Designing a minibinder against a Listeria booriae oxidoreductase

The binder covered a surface of loops and short helical stretches on an SDR family NAD(P)-dependent oxidoreductase from Listeria booriae, where aromatic and aliphatic side chains lay among charged and polar ones. The starting design, an 89-residue minibinder, met this surface mainly through helices 1, 4 and 5. All structures and changes in binding were computed, and none was measured in the lab.

Target sequence: MKVALLTGVTGDLGEYIYQALVRDNYKVYSISRKNSDVIENGIVSDLSNSADIQKLEERISQIEKIDLVINCASVFKFKTIDDIRIEDFTESHLVNTIAPFVIIRGALNGLSRSDNPLVINISSDMAINANQTSMAYGTSKCALNYLTGNLAKILIDKGIRVNTISPASIDGNKINELFSGSDITNADGGRVKRSEIYNGISFLIQNKSTIGENLTISGGNLL

Starting binder sequence: SSRERDIAQAAAIMMAQVAFQGLTEEQREKLKEIAKNYLKTGKLELSDFDVVGVDDDAKEKLYDFVNFTVKNGVMKDEEMIDKFIDALN

Predicted complex (target, then binder):
């Protein structure tokens, strides 16, 4: 049975990925701040807490085999220059950059026992396309992209592939209905579907020569 | 501009995806009243969220969300406040 480690399962994208992995016959170890009755094999951890992340690293190291790591958890700190605080930056970087590193490091022994080990970091088009309110979020995702490149170079010698997926705003949550679907569109006039992100994950699983890449799924926002 | 409003709406949706998990209906109703008062008066304090009955980390996230969404015109009127917060489970 294939084994996946997934963060961010309580978010809209993370929940979709969880269900899709279960349909694809993965045993999924899910990391979240709170238990959920609908999530099996849950690991409770607060990724904004350094001590919890250290304990999480040890817990992950006990998983014997890991075929797939998906870092999907994020904090979304969007503030104007007048409102942003130092703590917004430190929390964003701890959760969005450092926690993914610690999770991957905890998973190294488990990944080494897979015949096709893969790490996927979910980043954002806002790591590339700066805007007025994304200073904490965007810089943390930019740092994640750089770190992903470091890890791809280091871990290729162990046969472990490391890639990034960078989406724009994703369709299909309850809030999108409030804006009638037309209020938040990408450059192509549409929105990124959660299924398109999972298609990207499936592509990376199947295509063993795709290593150290940032797969942007942004509806043209990066042109 | 309309592009800047679109970006603010996208940011609000992203913030909401993780900020409101596990709130009760009563807590959501209190959040609506806080947001409506901010819209009317232009005043918002972190302590206004004490009545929601959540821990300090959640209180900060709720403050940041309401401040951003009202200030940037995402929750522009009481109808949008009601609809947005009702959509958050």
């Amino acid at each position: 049975m294939k084994v996946a480690l997934l963060t961010g399962v309580t978010g809209d994208l993370g929940e979709y990925i969880y269900q899709a992995l279960v349909r694809d016959n993965y045993k999924v170890y899910s990391i979240s701040r709170k238990n959920s009755d609908v999530i099996e094999n849950g690991i409770v951890s607060d990724l904004s807490n350094s001590a919890d992340i250290q304990k999480l690293e040890e817990r992950i190291s006990q998983i014997e085999k890991i075929d797939l790591v998906i870092n999907c958890a994020s904090v979304f700190k969007f503030k104007t220059i007048d409102d942003i605080r130092i703590e917004d930056f430190t929390e964003s970087h701890l959760v969005n950059t450092i926690a993914p590193f610690v999770i991957i490091r905890g998973a190294l022994n488990g990944l080494s026992r897979s015949d096709n080990p893969l790490v996927i970091n979910i980043s954002s088009d806002m790591a590339i396309n700066a805007n007025q309110t994304s200073m904490a979020y965007g810089t943390s995702k930019c740092a994640l992209n750089y770190l992903t490149g470091n890890l791809a170079k280091i871990l290729i010698d162990k046969g472990i592939r490391v890639n990034t997926i960078s989406p724009a705003s994703i369709d299909g949550n309850k809030i999108n209905e409030l804006f009638s679907g037309s209020d938040i569109t990408n450059a192509d006039g549409g929105r990124v579907k959660r299924s398109e992100i999972y298609n990207g994950i499936s592509f990376l699983i199947q295509n063993k020569s795709t290593i150290g890449e940032n797969l942007t799924i942004s509806g043209g926002n990066l042109l | 501009s309309s592009r800047e409003r679109d970006i603010a709406q996208a940011a609000a949706i992203m913030m909401a995806q993780v900020a409101f998990q596990g709130l009760t209906e009563e807590q959501r109703e209190k959040l609506k009243e806080i947001a409506k008062n901010y819209l009317k008066t232009g005043k918002l304090e972190l302590s206004d969220f004490d009545v929601v009955g959540v821990d300090d980390d959640a209180k900060e996230k709720l403050y940041d969300f309401v401040n951003f969404t009202v200030k940037n015109g995402v929750m522009k009127d009481e109808e949008m406040i009601d609809k947005f917060i009702d959509a958050l489970n």

Each candidate added mutations to the template, meaning the best binder so far, beginning with the starting design.

1. Phe68→Thr with Lys71→His was predicted to bind worse. In the template's helix 4, Phe68 lay against target Phe78 and Thr133, and Lys71 formed a salt bridge with target Asp83. The candidate could not be placed reliably on the target. Losing the ring, the positive charge or both may have been responsible.

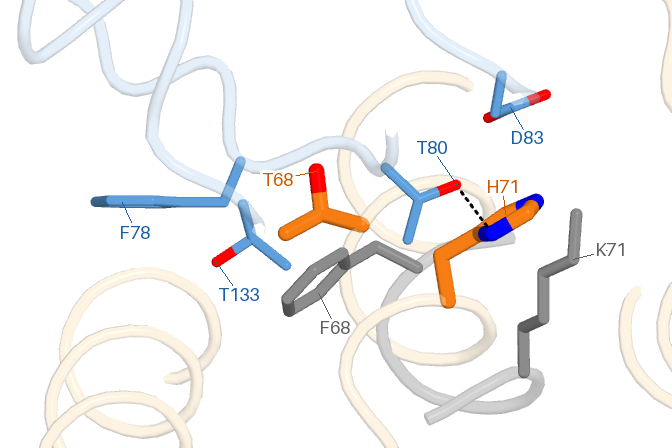
Phe68→Thr and Lys71→His near target Phe78, Thr80, Asp83 and Thr133, with old side chains gray, new ones orange and target residues blue. These views use one predicted model apiece and draw its polar contacts as dashes; some don't hold up in repeat predictions, and the text doesn't count them.

2. Lys71→Glu and Phe84→Tyr gave worse predicted binding. The first put a negative charge where the binder had paired with target Asp83, and the second added a hydroxyl to a ring resting on target Leu178 and Phe179. Either could have been unfavorable, but no dependable model of the complex emerged.

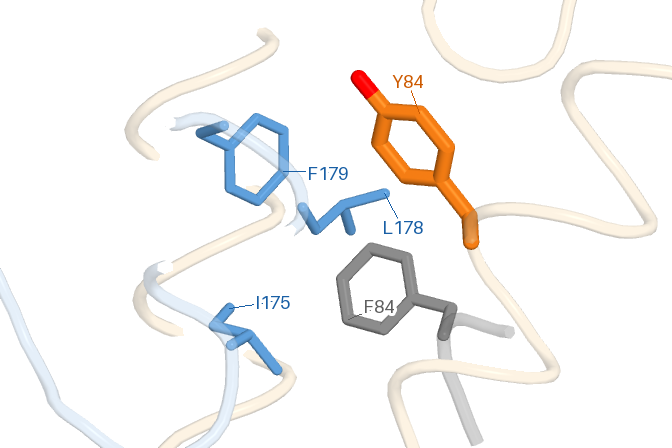
Phe84→Tyr beside target Ile175, Leu178 and Phe179.

3. With Met14→Gln and Ala87→Asp, the binder was predicted to bind worse. Met14 had reached from helix 1 in among target Phe76, Phe78, Met126 and Tyr137, while Ala87 touched target Leu178. The new contacts were uncertain, though polar replacements plausibly suited these hydrophobic surroundings poorly.

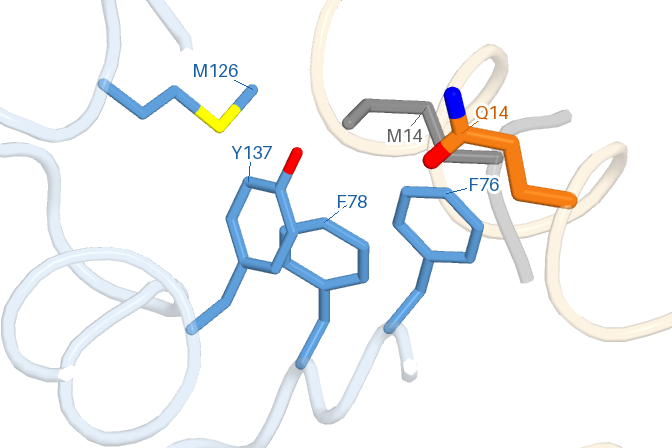
Met14→Gln among target Phe76, Phe78, Met126 and Tyr137.

4. Ala11→Gln together with Met80→Phe was predicted to bind far better. Gln11 kept alanine's contact with target Phe78 and added hydrogen bonds to target Asn131 and Thr133. On helix 5, Phe80 met target Phe179, whereas methionine had made no lasting contact. The longer polar side chain and the new ring may both have helped, and this candidate became the template.

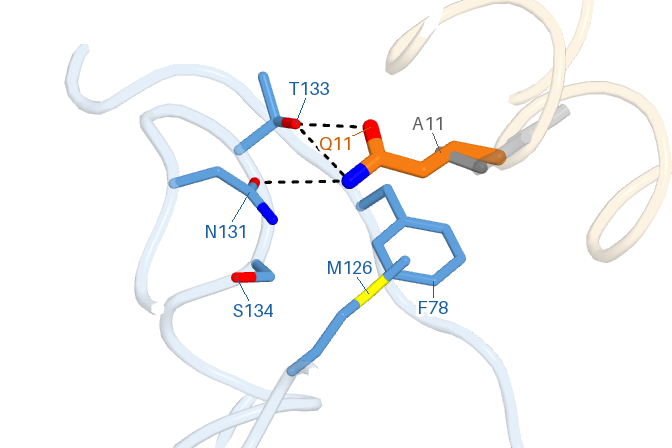
Ala11→Gln with target Phe78, Asn131, Thr133 and their neighbors.

5. The candidate carrying Gln21→Tyr and Lys71→Tyr was predicted to bind far worse. Tyr21, in a binder loop, settled against target Thr10, which glutamine had only grazed. Tyr71, however, gave up the salt bridge to target Asp83 and found no other partner, and binder Asn67 lost its hydrogen bond to the same aspartate. These polar losses may have outweighed the added packing.

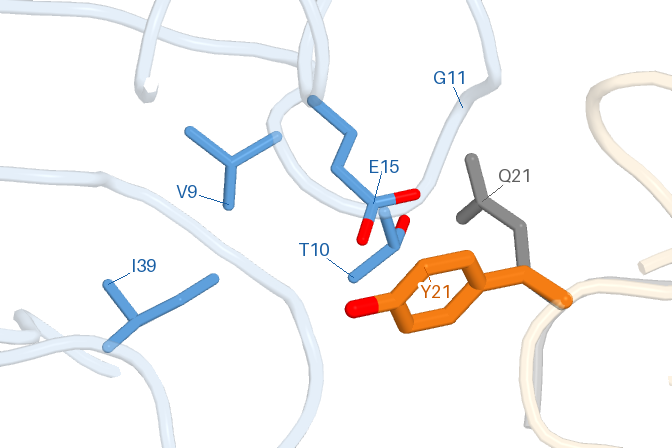
Gln21→Tyr near target Val9, Thr10 and Gly11, with the old binder superimposed on the new pose.

6. Ile13→Val and Leu88→Phe left predicted binding about the same. The shorter Val13 retained target Ile175 but no longer reached Phe179, while Phe88 exchanged leucine's contact with target Ile175 for Lys174 and Leu178. Elsewhere, some packing disappeared and binder Lys61 gained a salt bridge to target Glu91. Gains and losses may have balanced, and the template was kept.

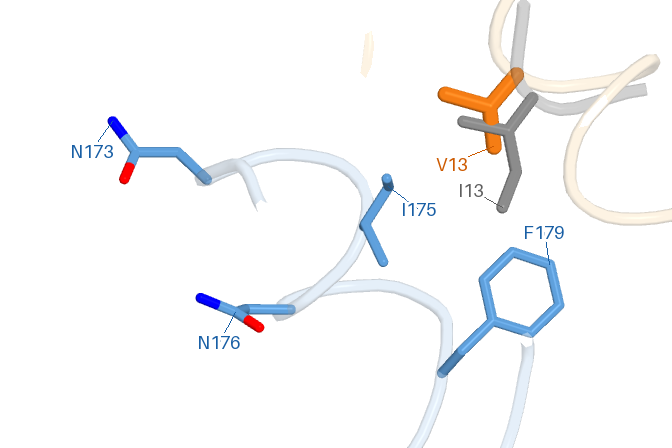
Ile13→Val beside target Asn173, Ile175, Asn176 and Phe179.

7. Combining Glu60→Leu with Phe84→Tyr made predicted binding worse. Leucine could not replace the salt bridge from Glu60 to target Arg85. Tyr84 stayed against target Leu178 and Phe179 but lost Ile175, as did binder Leu88. Both the missing charge pair and the looser packing were possible causes.

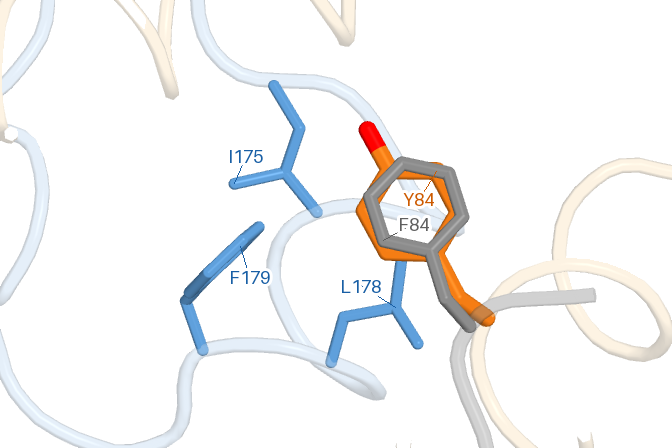
Phe84→Tyr with target Ile175, Leu178 and Phe179.

8. Arg3→Met, Asp6→Asn, Met14→Lys and Asp64→Glu produced a candidate predicted to bind far worse. In the template, Asp6 touched target Ile184, Met14 sat among the target's aromatic rings, and Asp64 formed salt bridges with target Lys77 and Lys79. Placing a charged lysine among those rings was a likely cost, but the candidate had no reliable bound arrangement and the mutations' effects could not be separated.

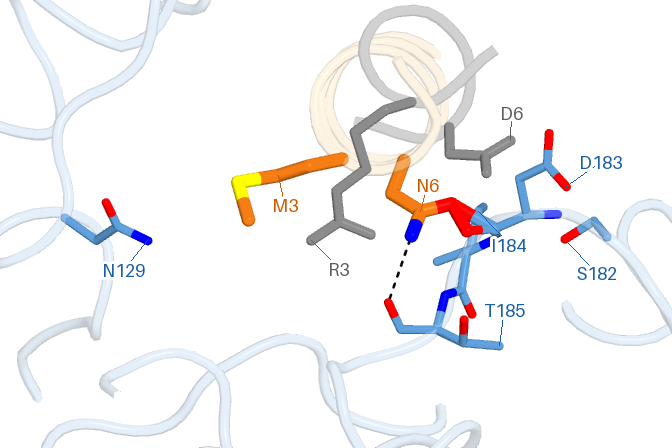
Asp6→Asn and Arg3→Met near target Asn129, Asp183, Ile184 and Thr185.

9. For Met14→Phe with Asp64→Glu, the prediction was far worse binding. Both mutations preserved the general chemistry, yet the binder's position became uncertain. A rigid ring may not have fitted where flexible methionine lay against target Phe76, Phe78 and Tyr137, or the longer acid may have met target Lys77 and Lys79 poorly.

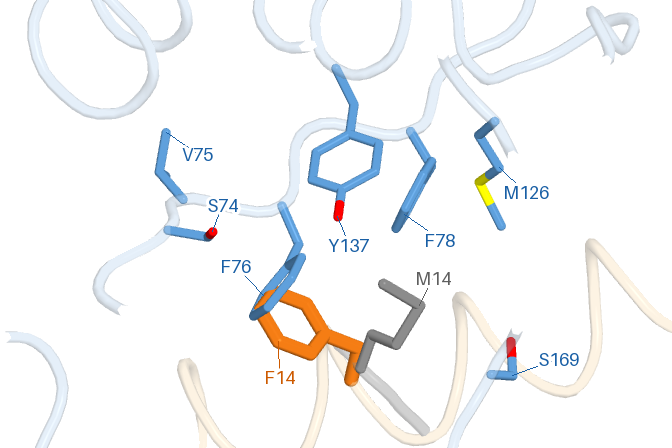
Met14→Phe near target Phe76, Phe78, Met126 and Tyr137, with the candidate superimposed on the template's pose.

10. Ala10→Ile plus Glu33→Ala was predicted to bind about as well as the template. Ile10 rested on target Ser169 and Ile184, which alanine had scarcely reached, and position 33 on helix 2 made no stable contact before or after. The extra packing brought no evident benefit, so the template was unchanged.

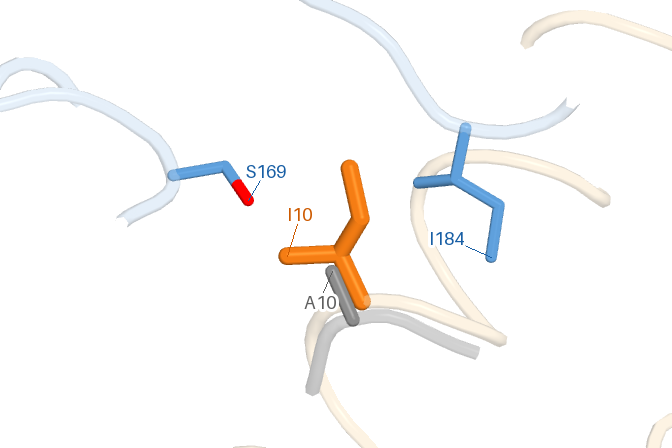
Ala10→Ile beside target Ser169 and Ile184.

11. With Ala10→Ile, Thr69→Ser, Leu88→Phe and Asn89→Gln, the binder was predicted to bind better. Ile10 lay against target Ile184, position 88 moved its contact from target Ile175 to Lys174, and binder Lys83 gained contact with target Leu178. Positions 69 and 89 had no consistent partner. Since Ile10 and Phe88 had each appeared in a candidate with little predicted change, the contacts did not clearly explain the gain. All four mutations entered the template.

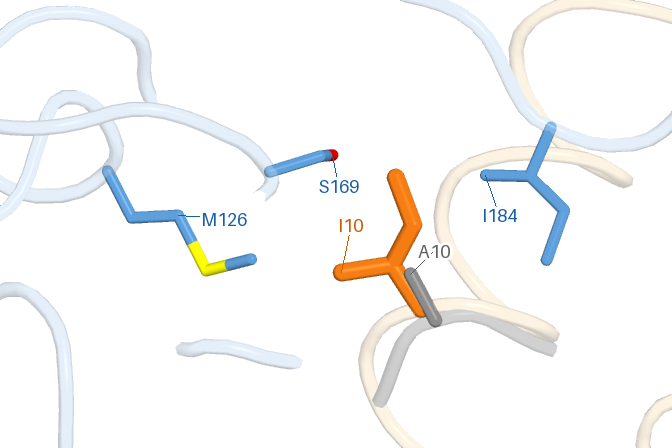
Ala10→Ile with target Met126, Ser169 and Ile184.

12. Val18→Thr and Phe68→Leu led to worse predicted binding. The more polar Thr18 lost valine's contact with target Phe76, and Leu68 only brushed target Phe78, where the ring had covered both Phe78 and Thr133. The salt bridge between binder Asp57 and target Arg33 also disappeared. Thinner coverage of the target's phenylalanines probably contributed.

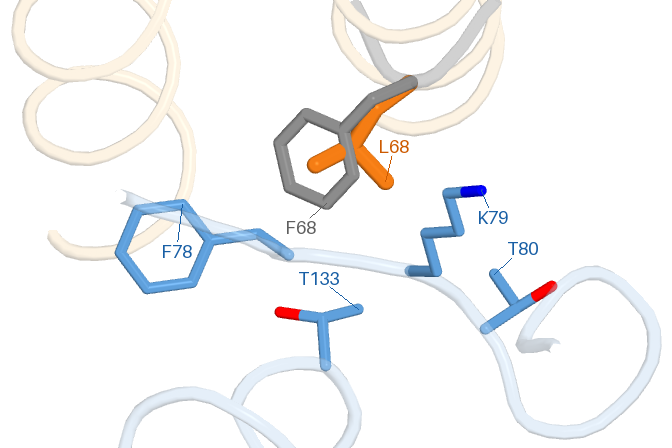
Phe68→Leu near target Phe78, Lys79, Thr80 and Thr133.

13. Met14→Lys paired with Glu60→Ser was predicted to bind far worse. The mutations put a charge where methionine had met target Phe76 and Phe78, and removed the acid paired with target Arg85. No trustworthy placement was found. The result fitted a preference for methionine at position 14, although that residue had not been changed alone.

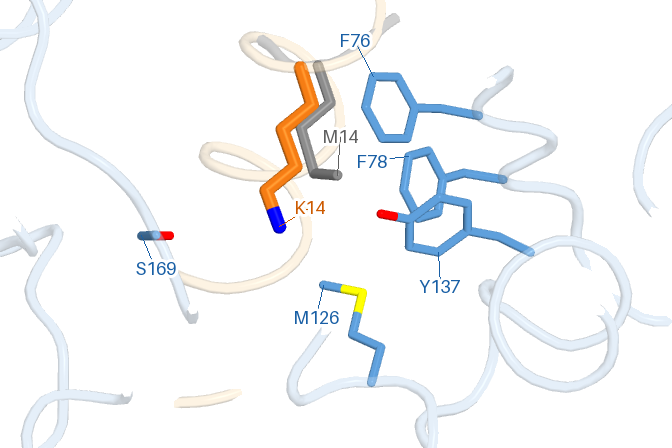
Met14→Lys among target Phe76, Phe78, Met126 and Tyr137.

14. The combination of Asp6→Glu, Phe68→Ser, Lys71→Arg and Phe80→Leu was predicted to bind far worse. Charges were conserved at positions 6 and 71, but the binder lost the rings that had met target Phe78 and Phe179. That loss seemed the likelier cause, though the modelled complex was too uncertain to show new contacts.

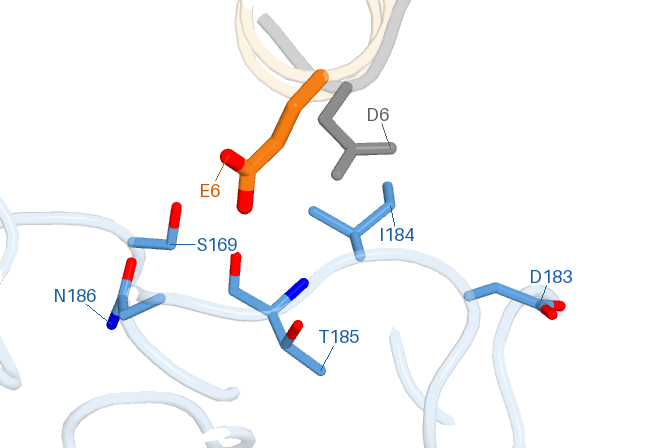
Asp6→Glu near target Asp183, Ile184 and Thr185, with the candidate superimposed on the template's pose.

15. Ile7→Phe and Gln21→Glu made predicted binding far worse. Phe7 reached beyond target Asn131 to Phe78 and Met126, and Glu21 touched target Lys34 in place of glutamine's hydrogen bond to Thr10. The binder shifted and gained salt bridges near its N-terminus, but its Gln11 lost the hydrogen bonds to target Asn131 and Thr133, and its Met14 left target Phe78. The bulkier residue at position 7 may have displaced helix 1.

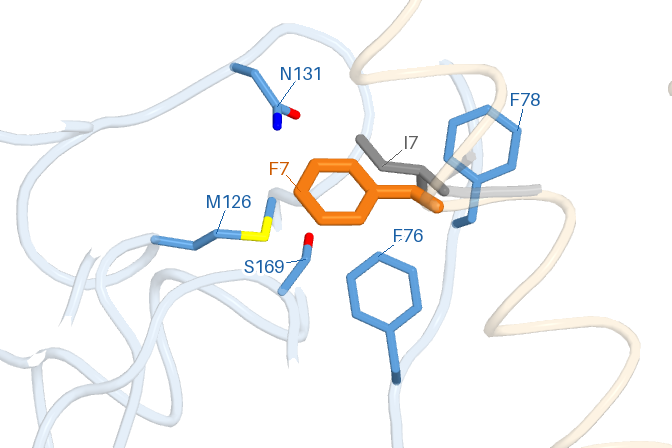
Ile7→Phe near target Phe78, Met126 and Asn131, with the old binder superimposed on the new pose.

16. Gln9→Arg with Asn72→Leu was predicted to bind better. Arg9 kept glutamine's contact with target Ile184 and also reached Phe179, perhaps because its long side chain offered more surface to the ring. Leu72, like asparagine, only skimmed target Thr80 and Thr133. Binder Glu4, Asp6 and Phe80 gained contacts with target Gln132, Ile184 and Leu178, respectively. Neither mutation could be credited alone, and both were retained.

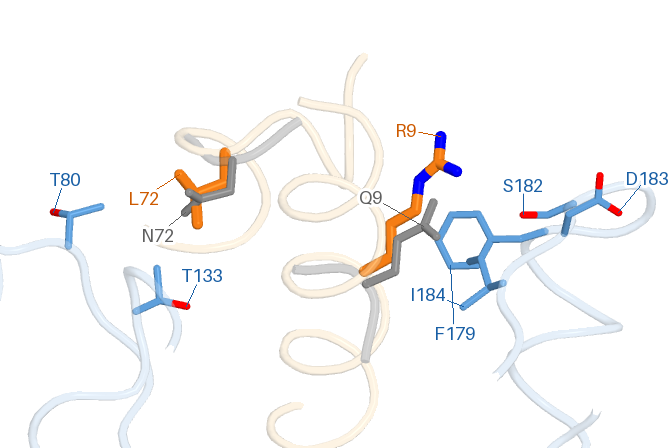
Gln9→Arg and Asn72→Leu with target Thr80, Thr133, Phe179 and Ile184.

Candidate 16 was the best design overall and was predicted to bind far better than the start, with a confidently modelled interface. It carried Gln9→Arg, Ala10→Ile, Ala11→Gln, Thr69→Ser, Asn72→Leu, Met80→Phe, Leu88→Phe and Asn89→Gln.

Final binder sequence: SSRERDIARIQAIMMAQVAFQGLTEEQREKLKEIAKNYLKTGKLELSDFDVVGVDDDAKEKLYDFVNFSVKLGVMKDEEFIDKFIDAFQ

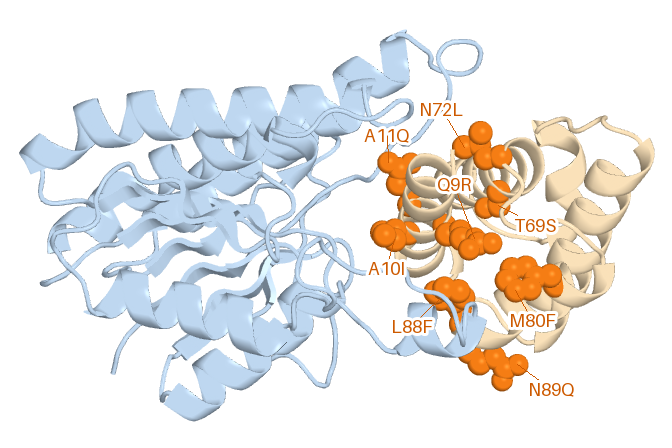
The final complex, with the target pale blue, the binder pale orange and side chains that differ from the start as orange spheres.

The predictions favored hydrophobic cover for two target patches. Binder Met14, Met15, Val18 and Phe68 covered the patch at Phe76 and Phe78. Binder Arg9, Ile10, Ile13 and the phenylalanines at 80, 84 and 88 covered the patch around Leu178, Phe179 and Ile184. The favored polar contacts were hydrogen bonds from binder Gln11 to target Asn131 and Thr133, and complementary charges along helix 4, where Asp57, Glu60 and Asp64 faced the target's basic residues and Lys71 faced its Asp83.

The predictions disfavored candidates that replaced Met14 with a polar, charged or aromatic residue, removed the ring at 68, or gave up Glu60 or Lys71. Those with tyrosine at 84 or phenylalanine at 7 also fared poorly. Because every candidate combined mutations, these preferences for individual positions remained inferences.